Side-chain swaps in a nanobody against ribosomal protein bL17

The starting design is a nanobody (VHH) modelled against the strands and neighboring loops of large ribosomal subunit protein bL17 from Methylobacterium radiotolerans. All structures and outcomes here are computational predictions, not experimental measurements.

Target sequence: MRHAYRGRRFNRTAEHRKAMFANMSAALIKHEQIITTLPKAKDLRPVVEKLITLGRIDSVHTRRLAMAQLRDADMVKKLFTVLGPRYKGRPGGYCRIMKAGFRQGDNAPLAVIEFVDRDVDARGKDSGPSQVADAA

Starting design: QVQLVESGGGLVQAGGSLRLSCAASGSERGIIIMGWYRQAPGKQRELVAAIVNSGYTHYGDFVKGRFTISRGNAKNTVYLQMNSLSVEDTAVYYCAALEIRSEDEASTYWGQGTQVTVSS

Here is the predicted structure of the unmutated complex.
């Protein structure tokens, strides 16, 4: 068993995973609809729903917590000025996942994750070019 | 019935570029994803690129910034700009579209495929 290599890769994988979810969260906030693998979409949903919950109550504390997760000031601004107010009356369930029927040999199936009642005109308008997520 | 028409394949020198196009018609419920897969002889079909209605894009690992998927002006039209082509990119390229079936399900439709051949 190659335990030593696995341990070293786990540390790098944990750091890459944190950055990946920060990037995916920012992309979902920006576009309000993104594509990723189904396992990643399922893992992303609670992360982003917690962010929406923070965005519903605008304070120094909540902005600091959101900034720590997103690492993207423009998307923190959108979270608190647009998304939080939009979902203020909703007790939860801010995202949904649609399973994609694309088959890819050994790759994980694709999925679309989107905000319920999303802004269909968002289309990357709030900040820079569309972000590229990791492949399945 | 969703119908997909691809074009733009052909023979190209290594290092060259091609642009594939695909148009979808006949959707009753709306198309949520359009994209490209490829299949080389003896290999499984693999994802090249996909784009959702929001404009968000997703690429296969092997693309490494060489290809760009985009939407055209016409409804349900996508392009795949393929740069820095190598022999390993030789394959049949299939357009794919996902039509909404229900709140959490979509159905996949495939085009007939267009051949891309990269010569050294």
């Amino acid at each position: 068993m190659r335990h030593a290599y696995r341990g070293r890769r786990f540390n790098r994988t944990a750091e890459h995973r944190k950055a990946m979810f920060a990037n995916m969260s920012a992309a979902l906030i920006k576009h309000e609809q993104i594509i990723t693998t189904l396992p990643k979409a399922k893992d992303l949903r609670p992360v982003v729903e917690k962010l929406i919950t923070l965005g519903r109550i605008d304070s120094v504390h909540t902005r600091r917590l959101a900034m720590a997760q997103l690492r993207d000031a423009d998307m923190v601004k959108k979270l608190f000025t647009v998304l939080g107010p939009r979902y203020k009356g909703r007790p939860g369930g801010y995202c949904r996942i649609m399973k994609a029927g694309f088959r890819q040999g050994d790759n994980a199936p694709l999925a679309v994750i989107e905000f319920v009642d999303r802004d269909v005109d968002a289309r990357g308008k709030d900040s820079g070019p569309s972000q590229v997520a990791d492949a399945a | 019935q969703v119908q997909l028409v691809e074009s733009g394949g052909g023979l190209v020198q290594a290092g060259g570029s091609l642009r594939l196009s695909c148009a979808a018609s006949g959707s009753e419920r709306g198309i949520i994803i359009m994209g490209w897969y490829r299949q080389a002889p003896g290999k499984q079909r693999e994802l090249v690129a996909a784009i959702v209605n929001s404009g968000y894009t997703h690429y296969g690992d092997f693309v490494k910034g060489r290809f760009t998927i985009s939407r055209g002006n016409a409804k349900n039209t996508v392009y795949l700009q393929m740069n820095s082509l190598s022999v390993e990119d030789t394959a049949v390229y299939y357009c794919a579209a996902l039509e909404i079936r229900s709140e959490d399900e979509a159905s996949t439709y495939w085009g007939q495929g267009t051949q891309v051949t990269v010569s050294s």

Numbering is sequential along each chain, and residues belong to the binder unless marked as the target's. CDR2 lies along target H31 and Q33 to I35, CDR3 reaches from target R96 to F102, and CDR1 bridges these patches around target V112. Framework residues Y37 and L47 meet target F102 and L110, respectively. Each mutant is built on the running best, initially this design, and its swaps are kept only where stated.

1. Problem: D104 in CDR3 only grazes target I97, M98 and K99. What does D104E do? Solution: The calculation finds little difference. E104 makes a backbone hydrogen bond with target K99, but the pose shifts and I33 and Y37 leave target F102, so gains and losses may cancel.

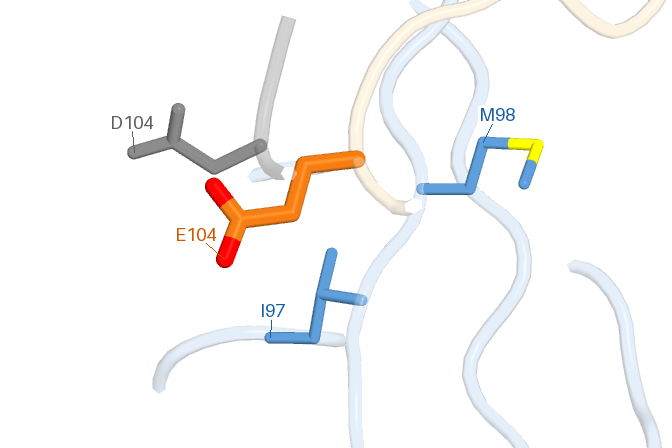
D104E, with the old side chain gray, the new one orange, and target I97 and M98 blue. Here and below, any dashes link polar atoms that lie close in one sampled model; a bond that most other predictions lack is treated as absent in the text.

2. Problem: I33 in CDR1 rests against target I35, F102 and V112. How does I33A fare? Solution: It is predicted to stabilize the complex greatly and becomes the running best. A33 only brushes target I35, but V52 gains target I34 and A106 forms a backbone hydrogen bond with target K99. The bulky isoleucine probably keeps the neighboring loops from settling.

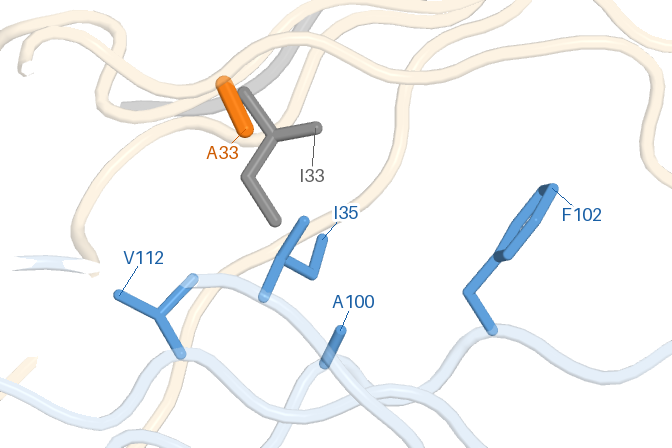
I33A beside target I35, A100, F102 and V112.

3. Problem: V52 in CDR2 sits against target Q33, I34 and I35. What follows from V52A? Solution: The mutant is less likely to bind, by the model. A52 reaches only target I35, the pose shifts, and N53 loses its backbone hydrogen bond to target Q33. Valine's branched, nonpolar side chain seems to seat CDR2 on this strand.

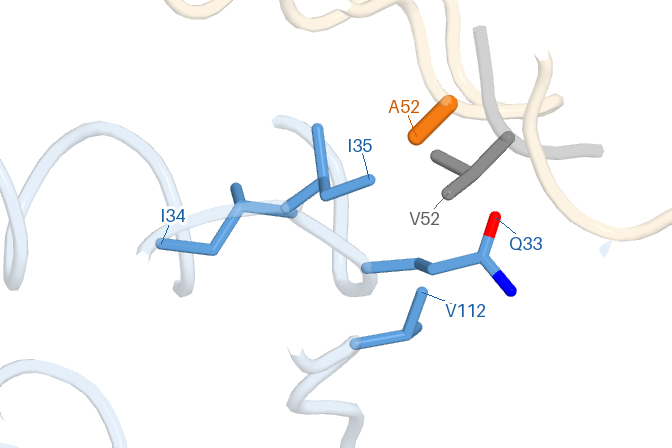
V52A beside target Q33, I34, I35 and V112.

4. Problem: I32 in CDR1 contacts target M98 and V112, while in CDR3 I100 touches target M98 and D104 pairs backbones with target K99. What does I32F/I100W/D104I do? Solution: It is strongly disfavored by the calculation. F32 trades target M98 for Q33, W100 adds target E114 and R123, and I104 moves to target R96. CDR2 loses contacts at target Q33 and I34, perhaps because the larger rings displace the binder, though no swap is tested alone.

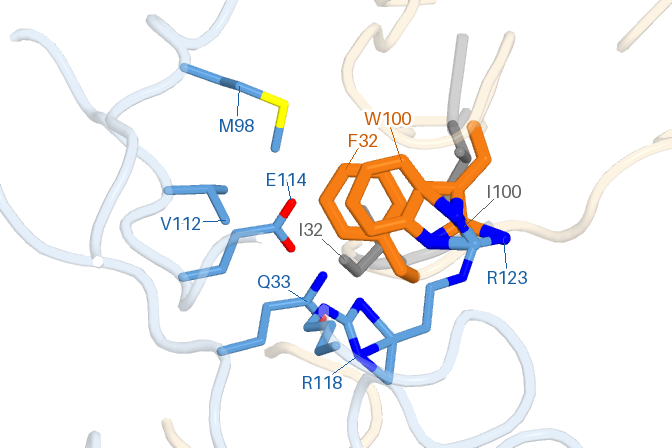
I32F and I100W near target Q33, M98, V112, E114 and R123, with the old binder laid onto the new pose.

5. Problem: Y56 in CDR2 lies against target A27, H31, I34 and I35. How does Y56H compare? Solution: Predicted stability is about the same. In a shifted pose, H56 loses target A27, keeps the other contacts and hydrogen-bonds to the backbone of target I35. A smaller aromatic ring apparently covers this patch adequately.

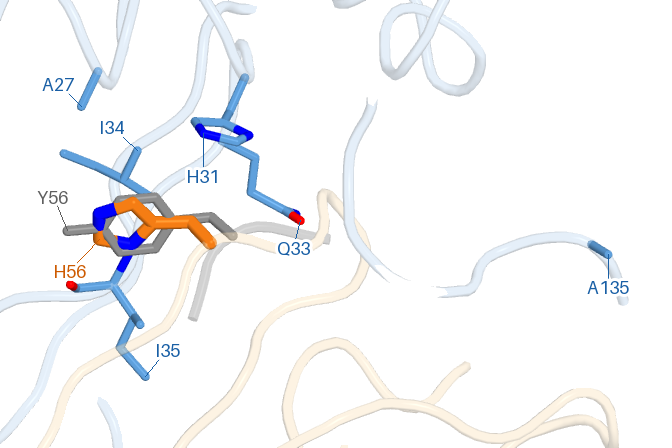
Y56H among target A27, H31, I34 and I35.

6. Problem: I32 contacts target M98 and V112, T57 in CDR2 skims target P129, and L98 in CDR3 meets target A100. What comes of I32F/T57W/L98F? Solution: It is predicted to destabilize the complex. F32 adds target A100, F98 adds target G101, and W57 only grazes target I35. The binder shifts, parting Y56 from target I35 and I100 from target M98. Crowding is plausible, but cannot be pinned on one swap.

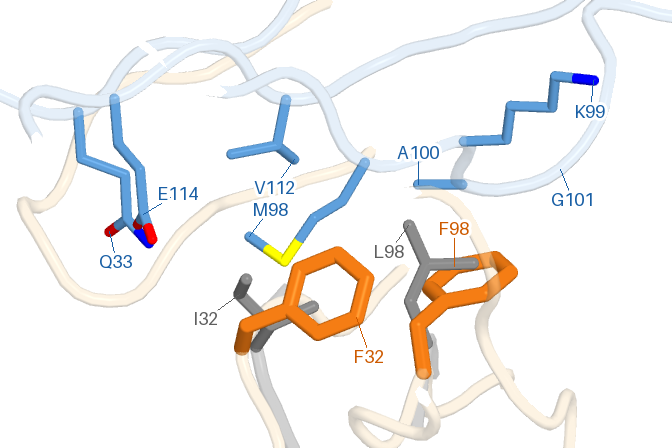
I32F and L98F near target M98, A100, G101 and V112.

7. Problem: A33 brushes target I35, S54 in CDR2 touches target H31 and hydrogen-bonds with target Q33, and T108 in CDR3 rests on target F102. What does A33F/S54L/T108W do? Solution: The mutant is far less likely to bind, by the model. It has no reliable placement, so contacts cannot explain the result. Refilling position 33, removing the serine hydroxyl and enlarging position 108 could each contribute.

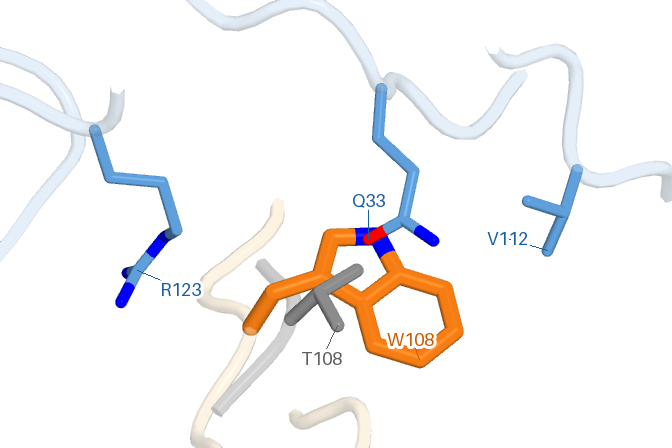
T108W with target Q33, V112 and R123, the old binder overlaid on the new pose.

8. Problem: I32 meets target M98 and V112, H58 in CDR2 grazes target I35, and A106 in CDR3 touches target M98 and pairs backbones with target K99. How does I32W/H58F/A106K fare? Solution: The calculation strongly disfavors it. W32 keeps the same partners, F58 reaches target Q104, and K106 moves to target A100 and G101. Backbone hydrogen bonds to target Q33 and K99 are lost, suggesting that the combined bulk pushes CDR2 and CDR3 out of alignment.

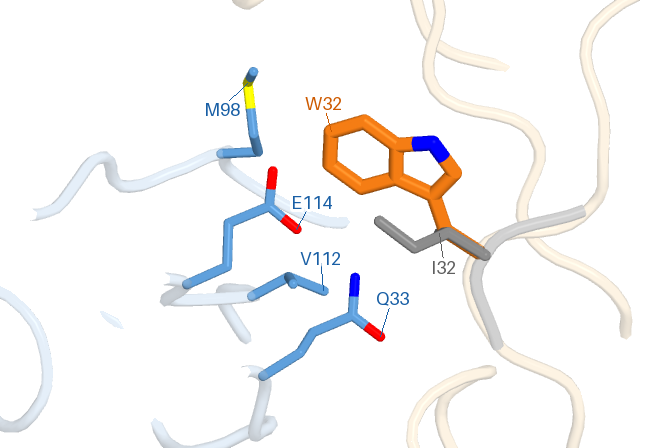
I32W beside target Q33, M98, V112 and E114.

9. Problem: V52 covers target Q33 to I35, S54 engages target H31 and Q33, and D104 bonds to the backbone of target K99. What follows from V52N/S54V/D104S? Solution: It is predicted to destabilize the complex greatly, and the model settles on no trustworthy arrangement. Making position 52 polar while removing the hydroxyl at 54 may spoil CDR2's fit, but the swaps' effects cannot be separated.

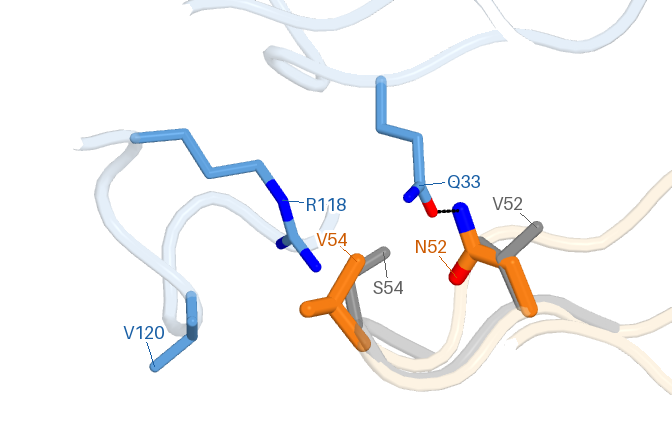
V52N and S54V with target Q33, R118 and V120, the old binder superimposed on the new pose.

10. Problem: The Y56 ring spans target A27, H31, I34 and I35. What does Y56V do? Solution: By the model, binding becomes far less likely. V56 retains only target H31 and I34, and as the pose shifts, I100 and A106 leave target M98 and A106 loses its bond to target K99. Valine probably lacks the reach and flat face needed to cover target I35.

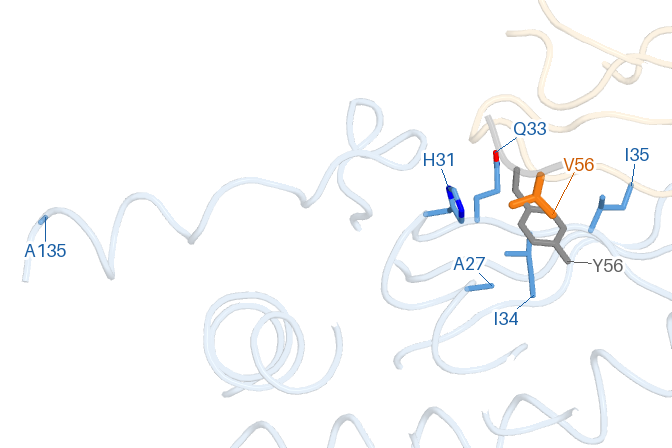
Y56V among target A27, H31, I34 and I35.

11. Problem: With Y56 still against target A27, H31, I34 and I35, how does Y56F compare? Solution: The calculation has no clear preference. The pose shifts, but F56 holds target H31, I34 and I35. Taken with histidine and valine, this suggests that the ring matters, while the hydroxyl and the contact with target A27 are dispensable.

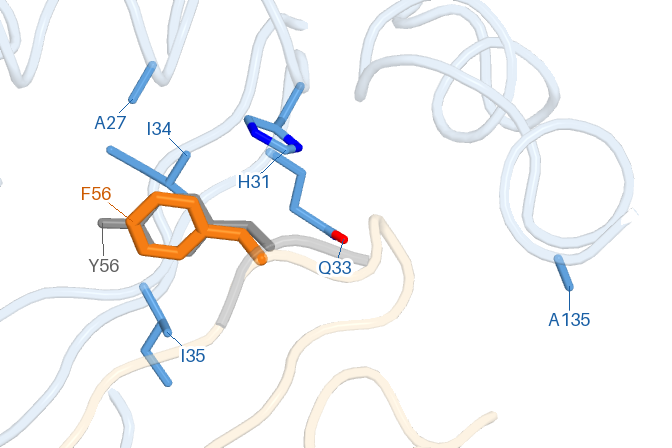
Y56F among target A27, H31, I34 and I35.

12. Problem: L98 leans on target A100. What comes of L98A? Solution: It is slightly favored by the calculation and joins I33A in the running best. A98 only skims target A100, and nothing else changes appreciably. The contacts do not explain this small gain, though mild crowding may be relieved.

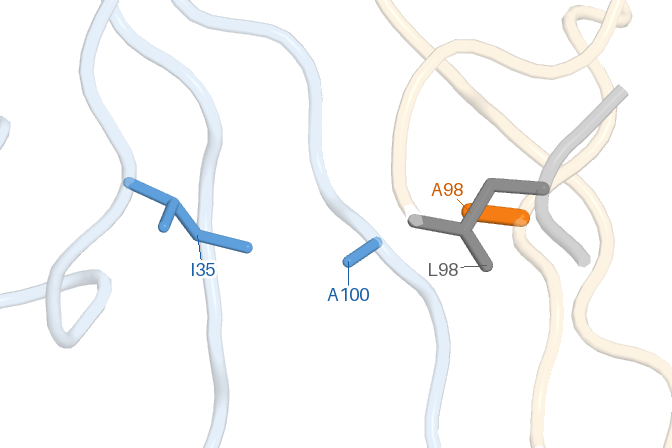
L98A beside target I35 and A100.

13. Problem: I51 in CDR2 has no lasting contact with the target. What does I51N do? Solution: The mutant is about as likely to bind, by the model. N51 also stays off the target, which probably explains the tolerance. Elsewhere, H58 replaces L47 against target L110.

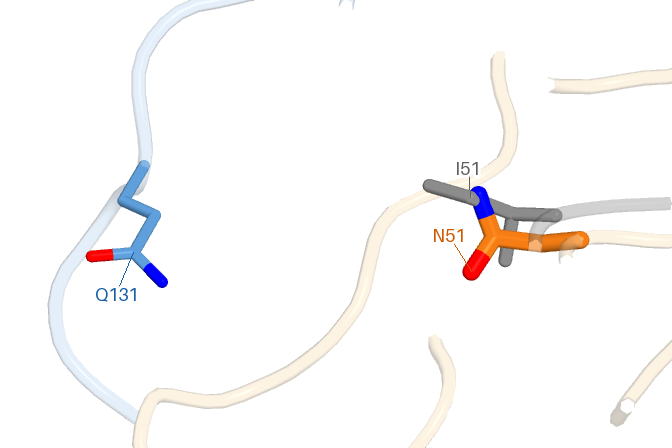
I51N with target Q131.

14. Problem: V52 contacts target Q33, I34 and I35, while in CDR3 E105 grazes target M98 and K99 and S107 has no regular partner. How does V52A/E105T/S107L fare? Solution: It is predicted to destabilize the complex slightly. A52 keeps only target I35, and S54 leaves target H31 as the pose shifts. T105 and L107 gain no contacts. V52A is the likeliest cause, since it is also disfavored alone.

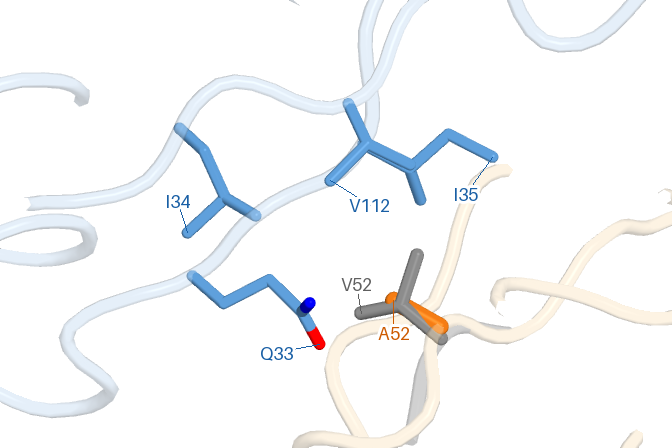
V52A near target Q33, I34, I35 and V112.

15. Problem: In CDR2, the N53 backbone hydrogen-bonds to target Q33 and G55 makes no persistent contact, while in CDR3 A106 engages target M98 and K99. What follows from N53Y/G55L/A106F? Solution: It is heavily disfavored by the calculation, and its placement is too uncertain to interpret. Losing glycine may strain the CDR2 turn, or the large rings may obstruct backbone bonding.

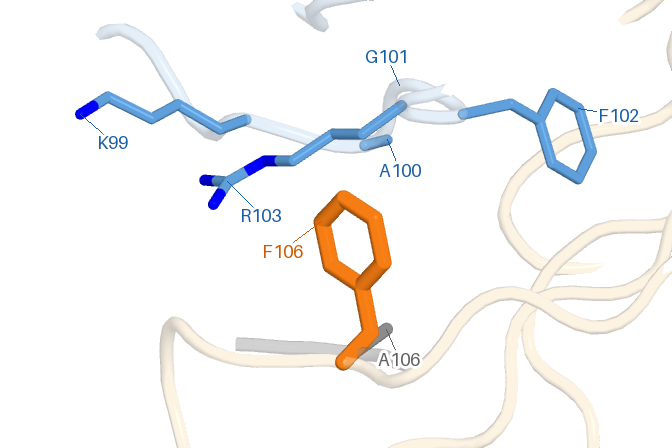
A106F with target K99 to R103, the old binder laid onto the new pose.

16. Problem: In CDR3, S102 brushes target M98, D104 pairs backbones with target K99, and E105 grazes both. What does S102T/D104T/E105T do? Solution: It is predicted to stabilize the complex slightly and becomes the running best. The threonines keep the same contacts. Elsewhere, Y37 hydrogen-bonds to the backbone of target R103, H58 bonds to target Q104, and A50 meets target F102, while L47 leaves target L110. Threonine's preference for extended backbones may help, but no single swap can be credited.

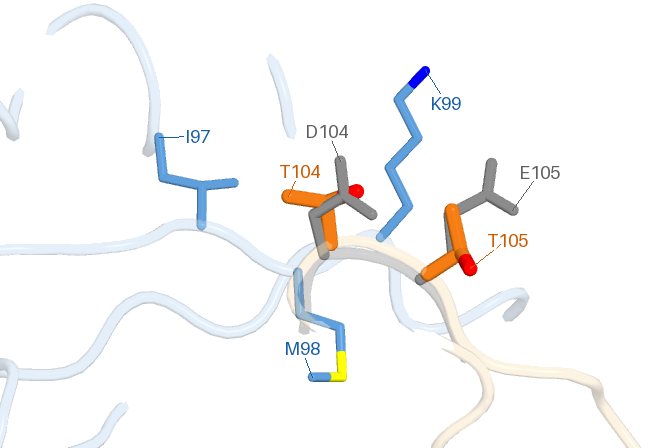
D104T and E105T beside target I97, M98 and K99.

The best design overall carries I33A/L98A/S102T/D104T/E105T and, by the model, is far more likely to bind than the start.

Final design: QVQLVESGGGLVQAGGSLRLSCAASGSERGIIAMGWYRQAPGKQRELVAAIVNSGYTHYGDFVKGRFTISRGNAKNTVYLQMNSLSVEDTAVYYCAAAEIRTETTASTYWGQGTQVTVSS

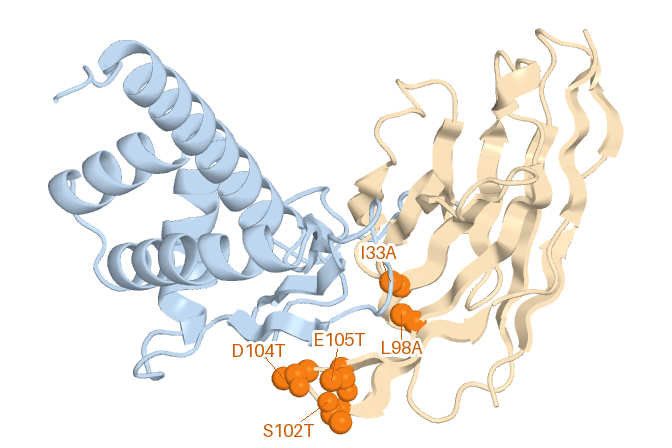
The whole final complex, with the target pale blue, the binder pale orange, and side chains that differ from the start as orange spheres.

Against this target, the predictions favor a binder that lies close along the strands. On target H31 and Q33 to I35, they favor valine over alanine at binder position 52 and an aromatic ring at 56, with S54 and the N53 backbone supplying hydrogen bonds. Along target M98 to G101, T104 and the small A106 pair backbones with target K99, while the nonpolar I32 and I100 cover target M98. Target F102 is surrounded by Y37, T108 and the binder's alanines at 50, 96 and 98.

Alanine is strongly preferred to isoleucine at binder position 33 and slightly preferred to leucine at 98, and threonines at 102, 104 and 105 are mildly favored as a group. The predictions argue against shrinking V52, removing the ring at 56, or adding several bulky side chains at once. Every mutant that replaces I32, S54 or A106 is also disfavored, although those positions change only alongside others.